# Designing a minibinder against a DsrE family protein

Target, a DsrE family protein: MHARCSTGSANGGPRGYACHASNLQLEESGVKYLLVINGNDPETIWNALRFGSAVLSRGHEAAAFLLGAAVEIEQLDNARFDVHRLLLRFDELGGVVLSCTTCLRLRKMDAAAVCPMSTMDDLARLTEEADRVLTFG

Starting binder: NREAERRIRRLLLEFFPRLGDRKSYYDAFLAELEKNDGDVFPALKALLKKRGISAWETRKVIREVARIERASQ

This is the structural model for those sequences.
Amino acid sequence: MHARCSTGSANGGPRGYACHASNLQLEESGVKYLLVINGNDPETIWNALRFGSAVLSRGHEAAAFLLGAAVEIEQLDNARFDVHRLLLRFDELGGVVLSCTTCLRLRKMDAAAVCPMSTMDDLARLTEEADRVLTFG
Amino acid sequence: NREAERRIRRLLLEFFPRLGDRKSYYDAFLAELEKNDGDVFPALKALLKKRGISAWETRKVIREVARIERASQ
């Protein structure tokens, strides 16, 4: 059980609604990390996804936005930096990966199912709403 | 695919339980789908934006819809 409801707060006793509201606020109080990934260097993408998985494991929220050559992520086959495995782990932990629509079209590529297409307008709005924005590549 | 659309409808109900008229928002989704030539993701984005849902929360819905579509393939 969350300690805030049982020990750390005067939660209001029979007004357990404050504890319940605190749980909702706790879920919304998680830090929102936006990871903007550019380029297709396997080690760079690998580290970005490792970081993303780490913050997700800490109970925060994370989204990755793929720009430029990073949209080629499913084509990267590297035994040392297994980007595909980390992409699946990031997704399993609740991470969201979005791919730049224009960048895919310039390369005549379709978006992977795990990396839905998204636009620059979406990126701008996500950036405005995020708590932390980190760029890789 | 009509089964995928029903799953998406149920998913929207789970994310936005305060929608008073379930038929009304589903009809709105279908209208957005038509405007977007059957493309689910732009339709969802447009619907959710009109309902005041943030881009950050919308990405969660997009993720779950992508999972549903993968499972139906």

Nothing here was measured: all structures and binding effects are computational predictions.

Round 1. What is the expected effect of K45E, W56F and R67E on the starting binder, our first template? Result: predicted binding falls sharply. Binder Lys45 and Arg67 originally form salt bridges with target Asp122 and Asp91, while binder Trp56 hydrogen-bonds to target Glu61 and Glu129. Facing acids with acids may hurt, but the variant has no reliable pose to inspect.

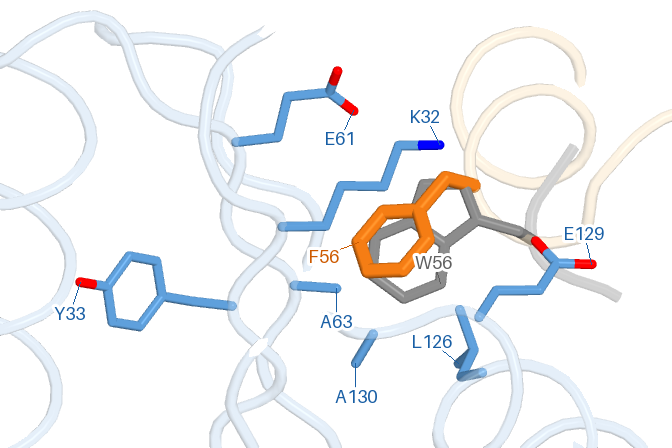
W56F near target Lys32, Glu61 and Glu129, with the old side chain gray, the new one orange and target residues blue. The close-ups each come from a single predicted structure, whose polar contacts are dashed; the text follows the consensus of the predictions, so the two can differ.

Round 2. Would skipping W56H, R63H and R70M mean missing a better binder? Result: no, predicted binding is far weaker. In the template, Trp56 lies against target Lys32, Leu34, Ala63 and Leu126, Arg63 pairs with target Asp91, and Arg70 hydrogen-bonds to target Ala113's backbone. Changing all three leaves no trustworthy pose.

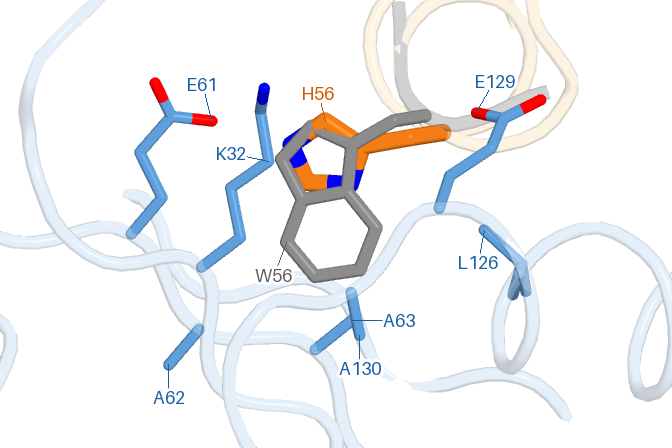
W56H, overlaid on the earlier design's pose, near target Lys32, Glu61 and Leu126.

Round 3. Would R59A, K60R and R63Y bind better or worse than the template? Result: better, by prediction, and this becomes the template. Binder Tyr63 replaces a salt bridge to target Asp91 with a hydrogen bond and rests against target Val96, Val97 and Cys115. As the pose shifts, binder Ala59 meets target Leu98 and Met117, while Arg60 preserves the salt bridge to target Glu61. A snugger nonpolar fit may explain the joint gain.

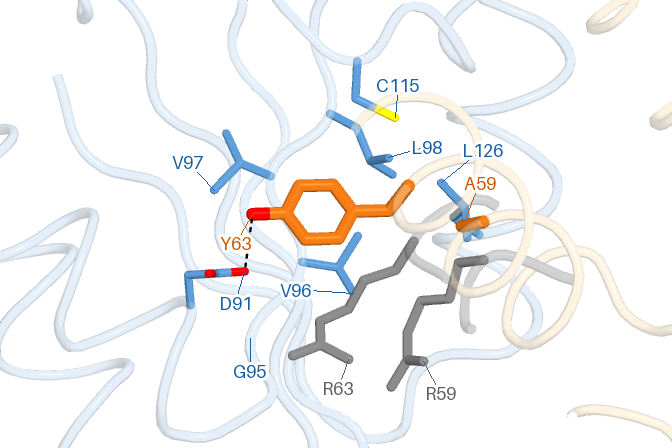
R63Y and R59A near target Asp91, Val96, Val97 and Leu98.

Round 4. Do A55E, I62M and R70K weaken binding? Result: no, modelled binding is about level, and the template stays. Binder Lys70 gains a salt bridge to target Glu74 and Met62 reaches target Met117, but Glu55 sits near the like charge of target Asp122. Binder Lys45 and Thr58 also leave Met117, so gains and losses may cancel.

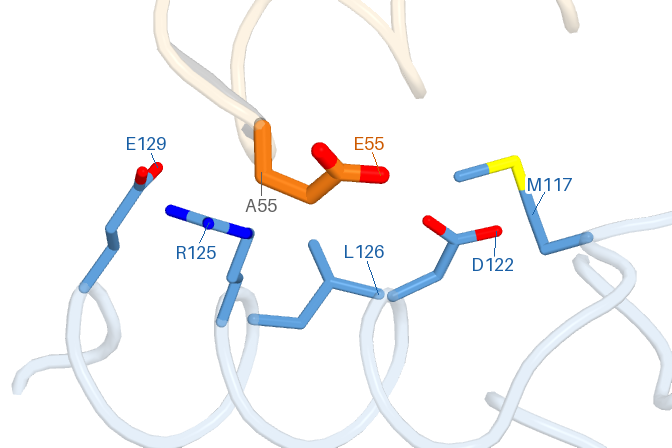
A55E near target Asp122, Arg125 and Glu129.

Round 5. What should we expect from K49L, S54Q and R70F? Result: little predicted change, so none is kept. Binder Gln54 and Phe70 settle against target Glu129 and Ala113, which their predecessors only grazed, and Leu49 remains marginal at target Arg125. These added contacts seem to be worth little.

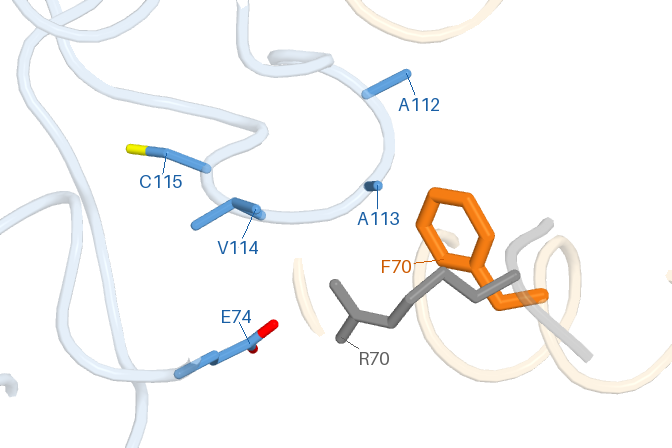
R70F near target Glu74 and Ala113.

Round 6. Would passing over R18N, Y63I and R67H cost us a better binder? Result: no, computed binding drops steeply. No dependable pose emerges. Binder Arg18 has no steady target contact to lose, so the likelier cause is removing Tyr63's ring and hydroxyl, Arg67's charge, or both, beside target Asp91.

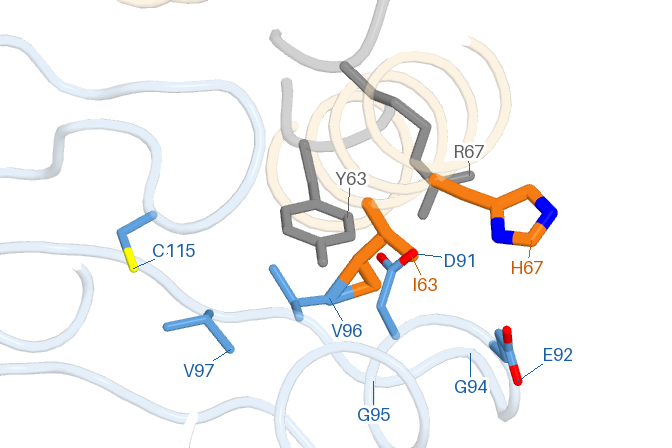
Y63I and R67H near target Asp91, Val96 and Val97.

Round 7. How do K45E, K49R and R67V compare with the template? Result: about the same in predicted binding, and the template stands. Binder positions 45 and 67 lose their salt bridges to target Asp122 and Asp91, while Arg49 forms new ones with target Asp121 and Asp122, perhaps compensating. Neither original bridge appears indispensable.

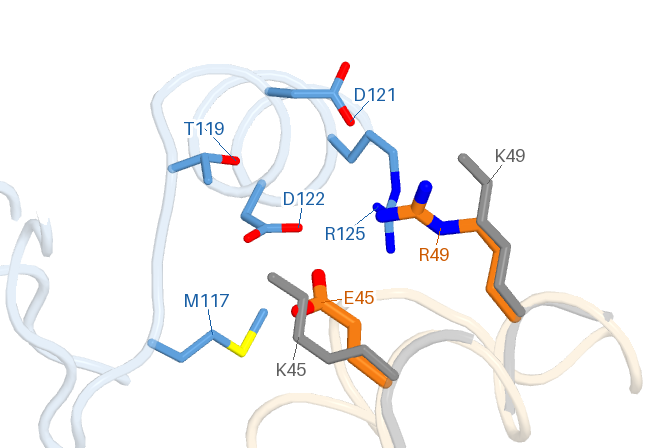
K45E and K49R near target Asp121, Asp122 and Arg125.

Round 8. Do R18L, T58I and Y63V weaken binding? Result: yes, the prediction is far worse. The model finds no convincing pose. Binder Thr58 touches target Met117 in the template, so its replacement could matter, but valine at 63 is also suspect: it is short and cannot offer Tyr63's hydrogen bond to target Asp91.

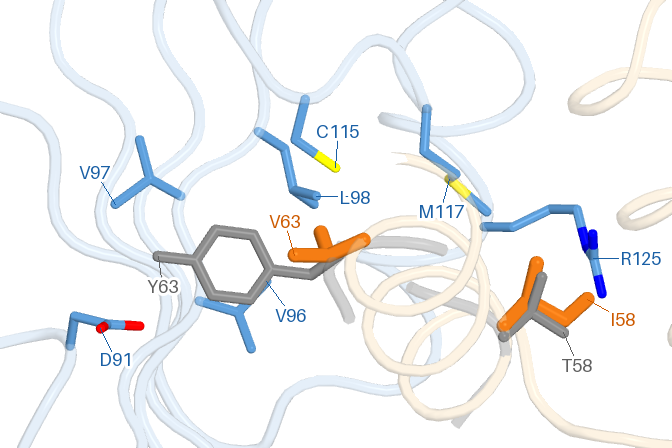
Y63V and T58I, overlaid on the earlier design's pose, near target Asp91, Val96 and Met117.

Round 9. What is the likely effect of K35R, W56F and Y63M? Result: much weaker predicted binding. The pose is again uncertain. Binder Lys35 lies outside the interface, whereas the other mutations remove the ring nitrogen of Trp56 and the hydroxyl of Tyr63, hydrogen-bond donors suited to target Glu61 and Asp91.

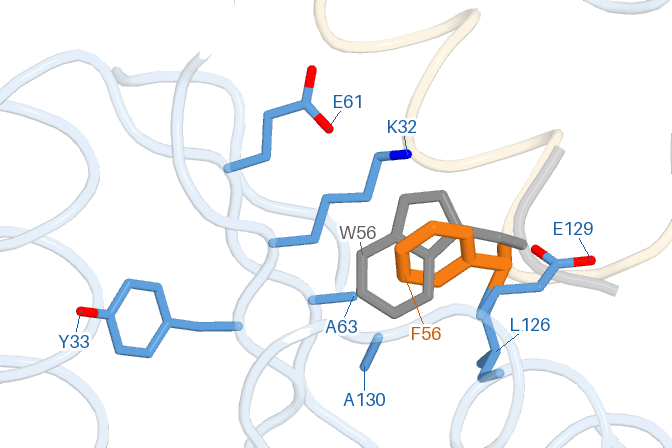
W56F near target Lys32, Glu61 and Leu126.

Round 10. Would leaving out R18Q, A55K and R60A forfeit a better binder? Result: no, modelled binding declines. Binder Lys55 gains a salt bridge to target Asp122, Ala60 loses the one to target Glu61, and Gln18 stays clear of the target. The lost bridge may matter more than the new one.

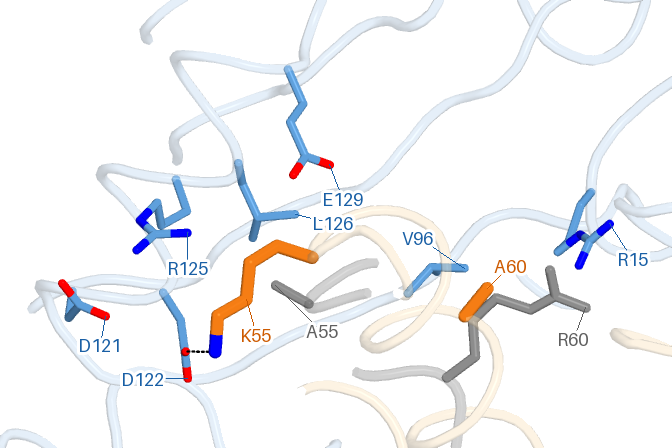
A55K and R60A near target Val96, Asp122 and Arg125.

Round 11. Would W56F, R60K and A66S bind better or worse? Result: neither, by prediction, so the template is unchanged. Binder Phe56 loses the hydrogen bond to target Glu61 but fits against target Lys32, Tyr33, Leu126 and Ala130. Lys60 keeps its salt bridge, and Ser66 loses touch with target Cys115. Since W56F is tolerated here, the other mutations probably contribute to the losses in rounds 1 and 9.

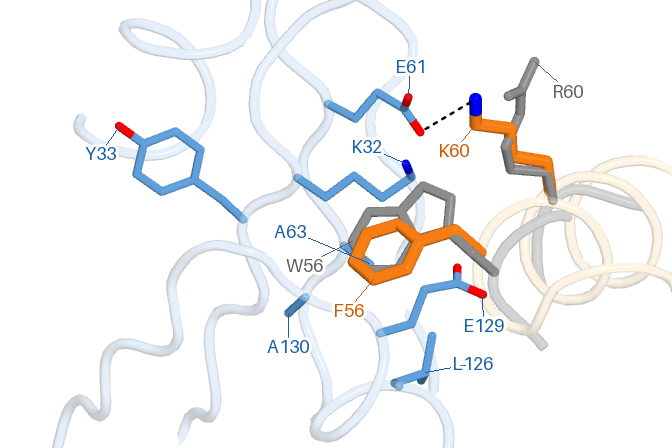
W56F and R60K near target Lys32, Tyr33 and Glu61.

Round 12. Do R18Q, K49E and V61A weaken binding? Result: no, they are predicted to strengthen it, and all three enter the template. Binder Glu49 turns a glancing contact with target Arg125 into a salt bridge, despite nearby target Asp122. Binder Gln18 and Ala61 make no steady contact. The pose also shifts, bringing binder Pro42, Trp56 and Arg60 onto target Met117, Leu126 and Val96, so the bridge is only one plausible cause.

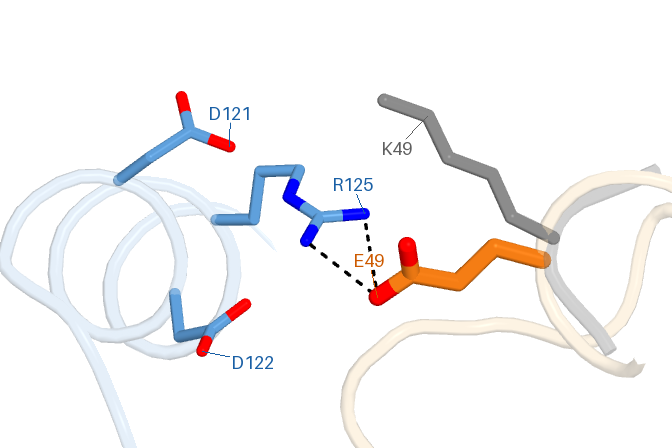
K49E near target Asp121, Asp122 and Arg125.

Round 13. What effect is expected from E14N, E57N and E64A? Result: weaker predicted binding. Binder Asn57 removes a like-charge pairing with target Glu61, which ought to help, and positions 14 and 64 make no steady contact. Binder Pro42 leaves target Met117, but the contacts give no clear explanation.

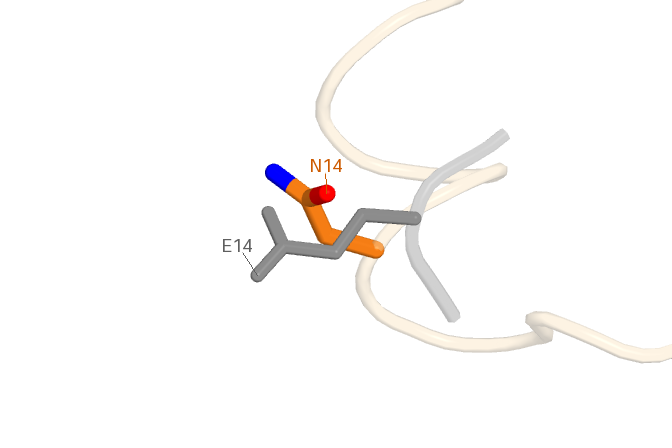
E14N, with no target residue close enough to draw.

Round 14. Would discarding R10E, E57N and I62V lose us a better binder? Result: no, computed binding is poorer. Binder position 10 is off the interface, Asn57 only brushes target Gln25 and Leu26, and the smaller Val62 meets target Pro116 in a shifted pose. Binder Pro42 again loses target Met117.

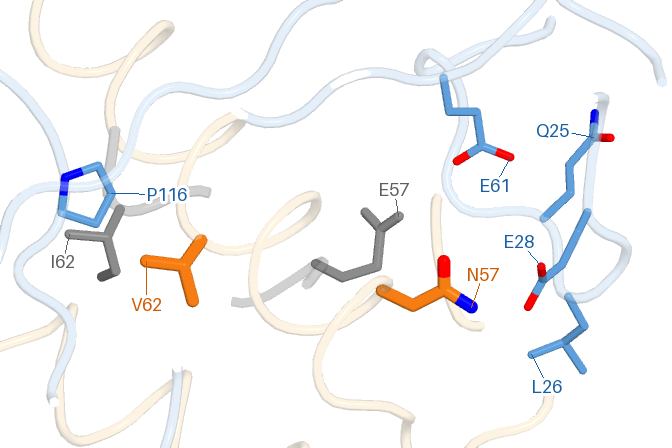
E57N and I62V near target Gln25, Leu26, Glu61 and Pro116.

Round 15. Do E14N, E57N and I62V fare better or worse than the template? Result: worse, the model predicts. Binder Val62 and Arg70 gain contacts with target Pro116 and Val114, neither asparagine engages the target, and binder Pro42 leaves target Met117. E57N is common to the last three declines, though never tested alone.

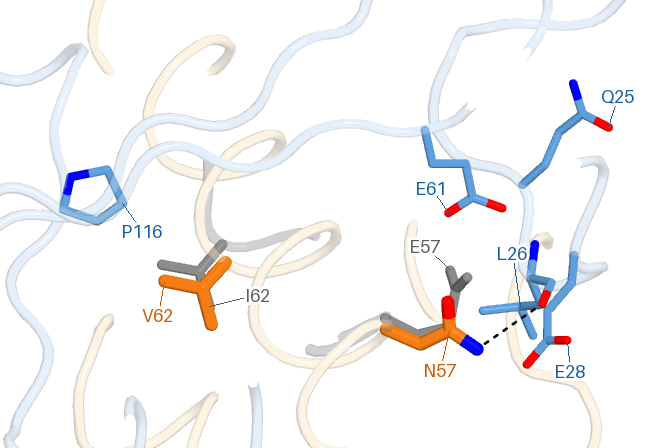
E57N and I62V near target Glu28, Glu61 and Pro116.

Round 16. Do A46V, E57N and Y63H weaken binding? Result: yes, by a wide predicted margin. Binder His63 still hydrogen-bonds to target Asp91 and adds a bond to target Gly95's backbone, but no longer packs against Asp91 or Val97. Binder Val46 and Asn57 make no steady contact. A hydrogen bond at 63 may not suffice, although E57N clouds the comparison.

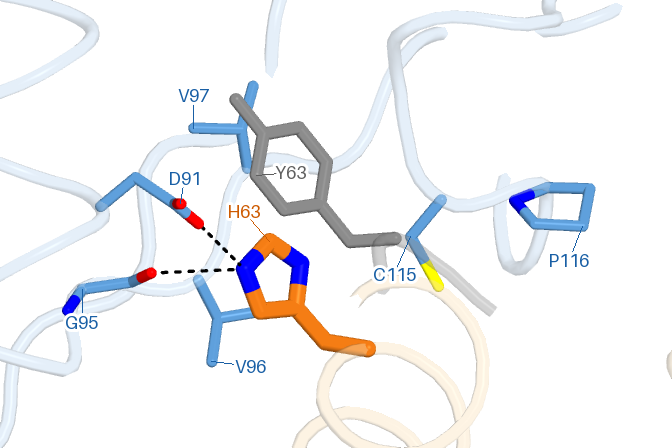
Y63H near target Asp91, Gly95, Val96 and Val97.

Round 17. What is the expected outcome of P42V, E49A and Y63L? Result: a large predicted loss of binding. Binder Val42 loses target Met117, Ala49 gives up the salt bridge to target Arg125, and Leu63 retains only target Val96. Binder Trp56 also loses its hydrogen bond to target Glu61. Any of these could contribute.

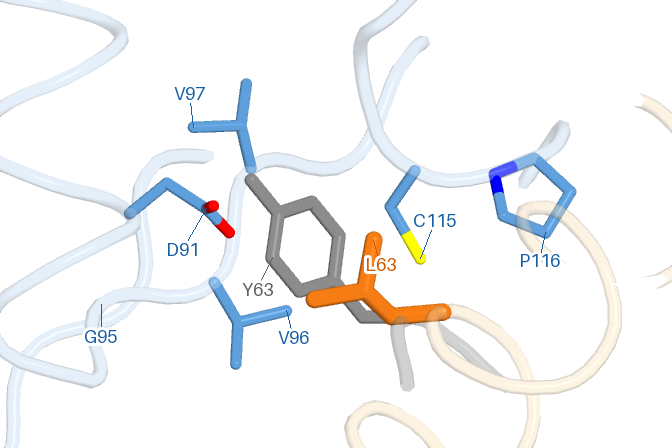
Y63L near target Asp91, Val96 and Val97.

The best design comes from round 12 and carries R18Q, K49E, R59A, K60R, V61A and R63Y. It is predicted to bind far better than the starting binder, with a confidently modelled interface.

Final binder: NREAERRIRRLLLEFFPQLGDRKSYYDAFLAELEKNDGDVFPALKALLEKRGISAWETARAIYEVARIERASQ

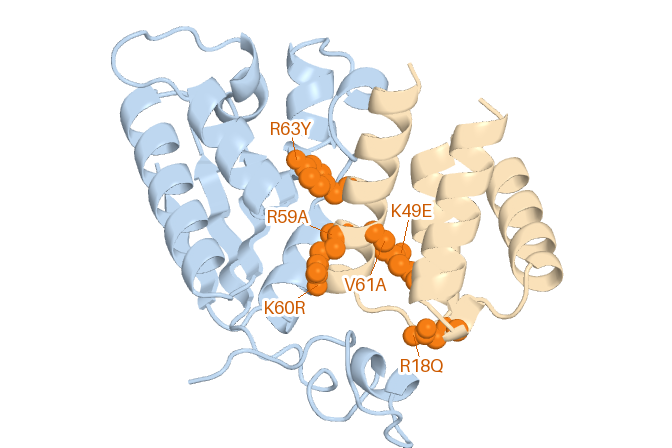
The final complex, with the target pale blue, the binder pale orange and side chains that differ from the start as orange spheres.

What does this target want? The predictions favor an interface carried by the binder's fourth helix, with two aromatic anchors. Tyr63 combines a hydrogen bond to target Asp91 with packing on target Val96 and Val97. Position 56 suits a large ring against target Lys32 and Leu126, with its backbone bonded to target Glu129; tryptophan also bonds to target Glu61, though phenylalanine can serve. Between them, the favored designs have a small Ala59 against target Leu98 and a positive residue at 60 facing target Glu61.

Around these anchors, the best model pairs binder Lys45, Glu49 and Arg67 with target Asp122, Arg125 and Asp91, and rests binder Pro42 on target Met117. The charged positions look more adaptable, as does binder position 70. The predictions argue against aliphatic residues or histidine at 63, alanine at 60 and asparagine at 57, with the caution that each was tried only alongside other mutations.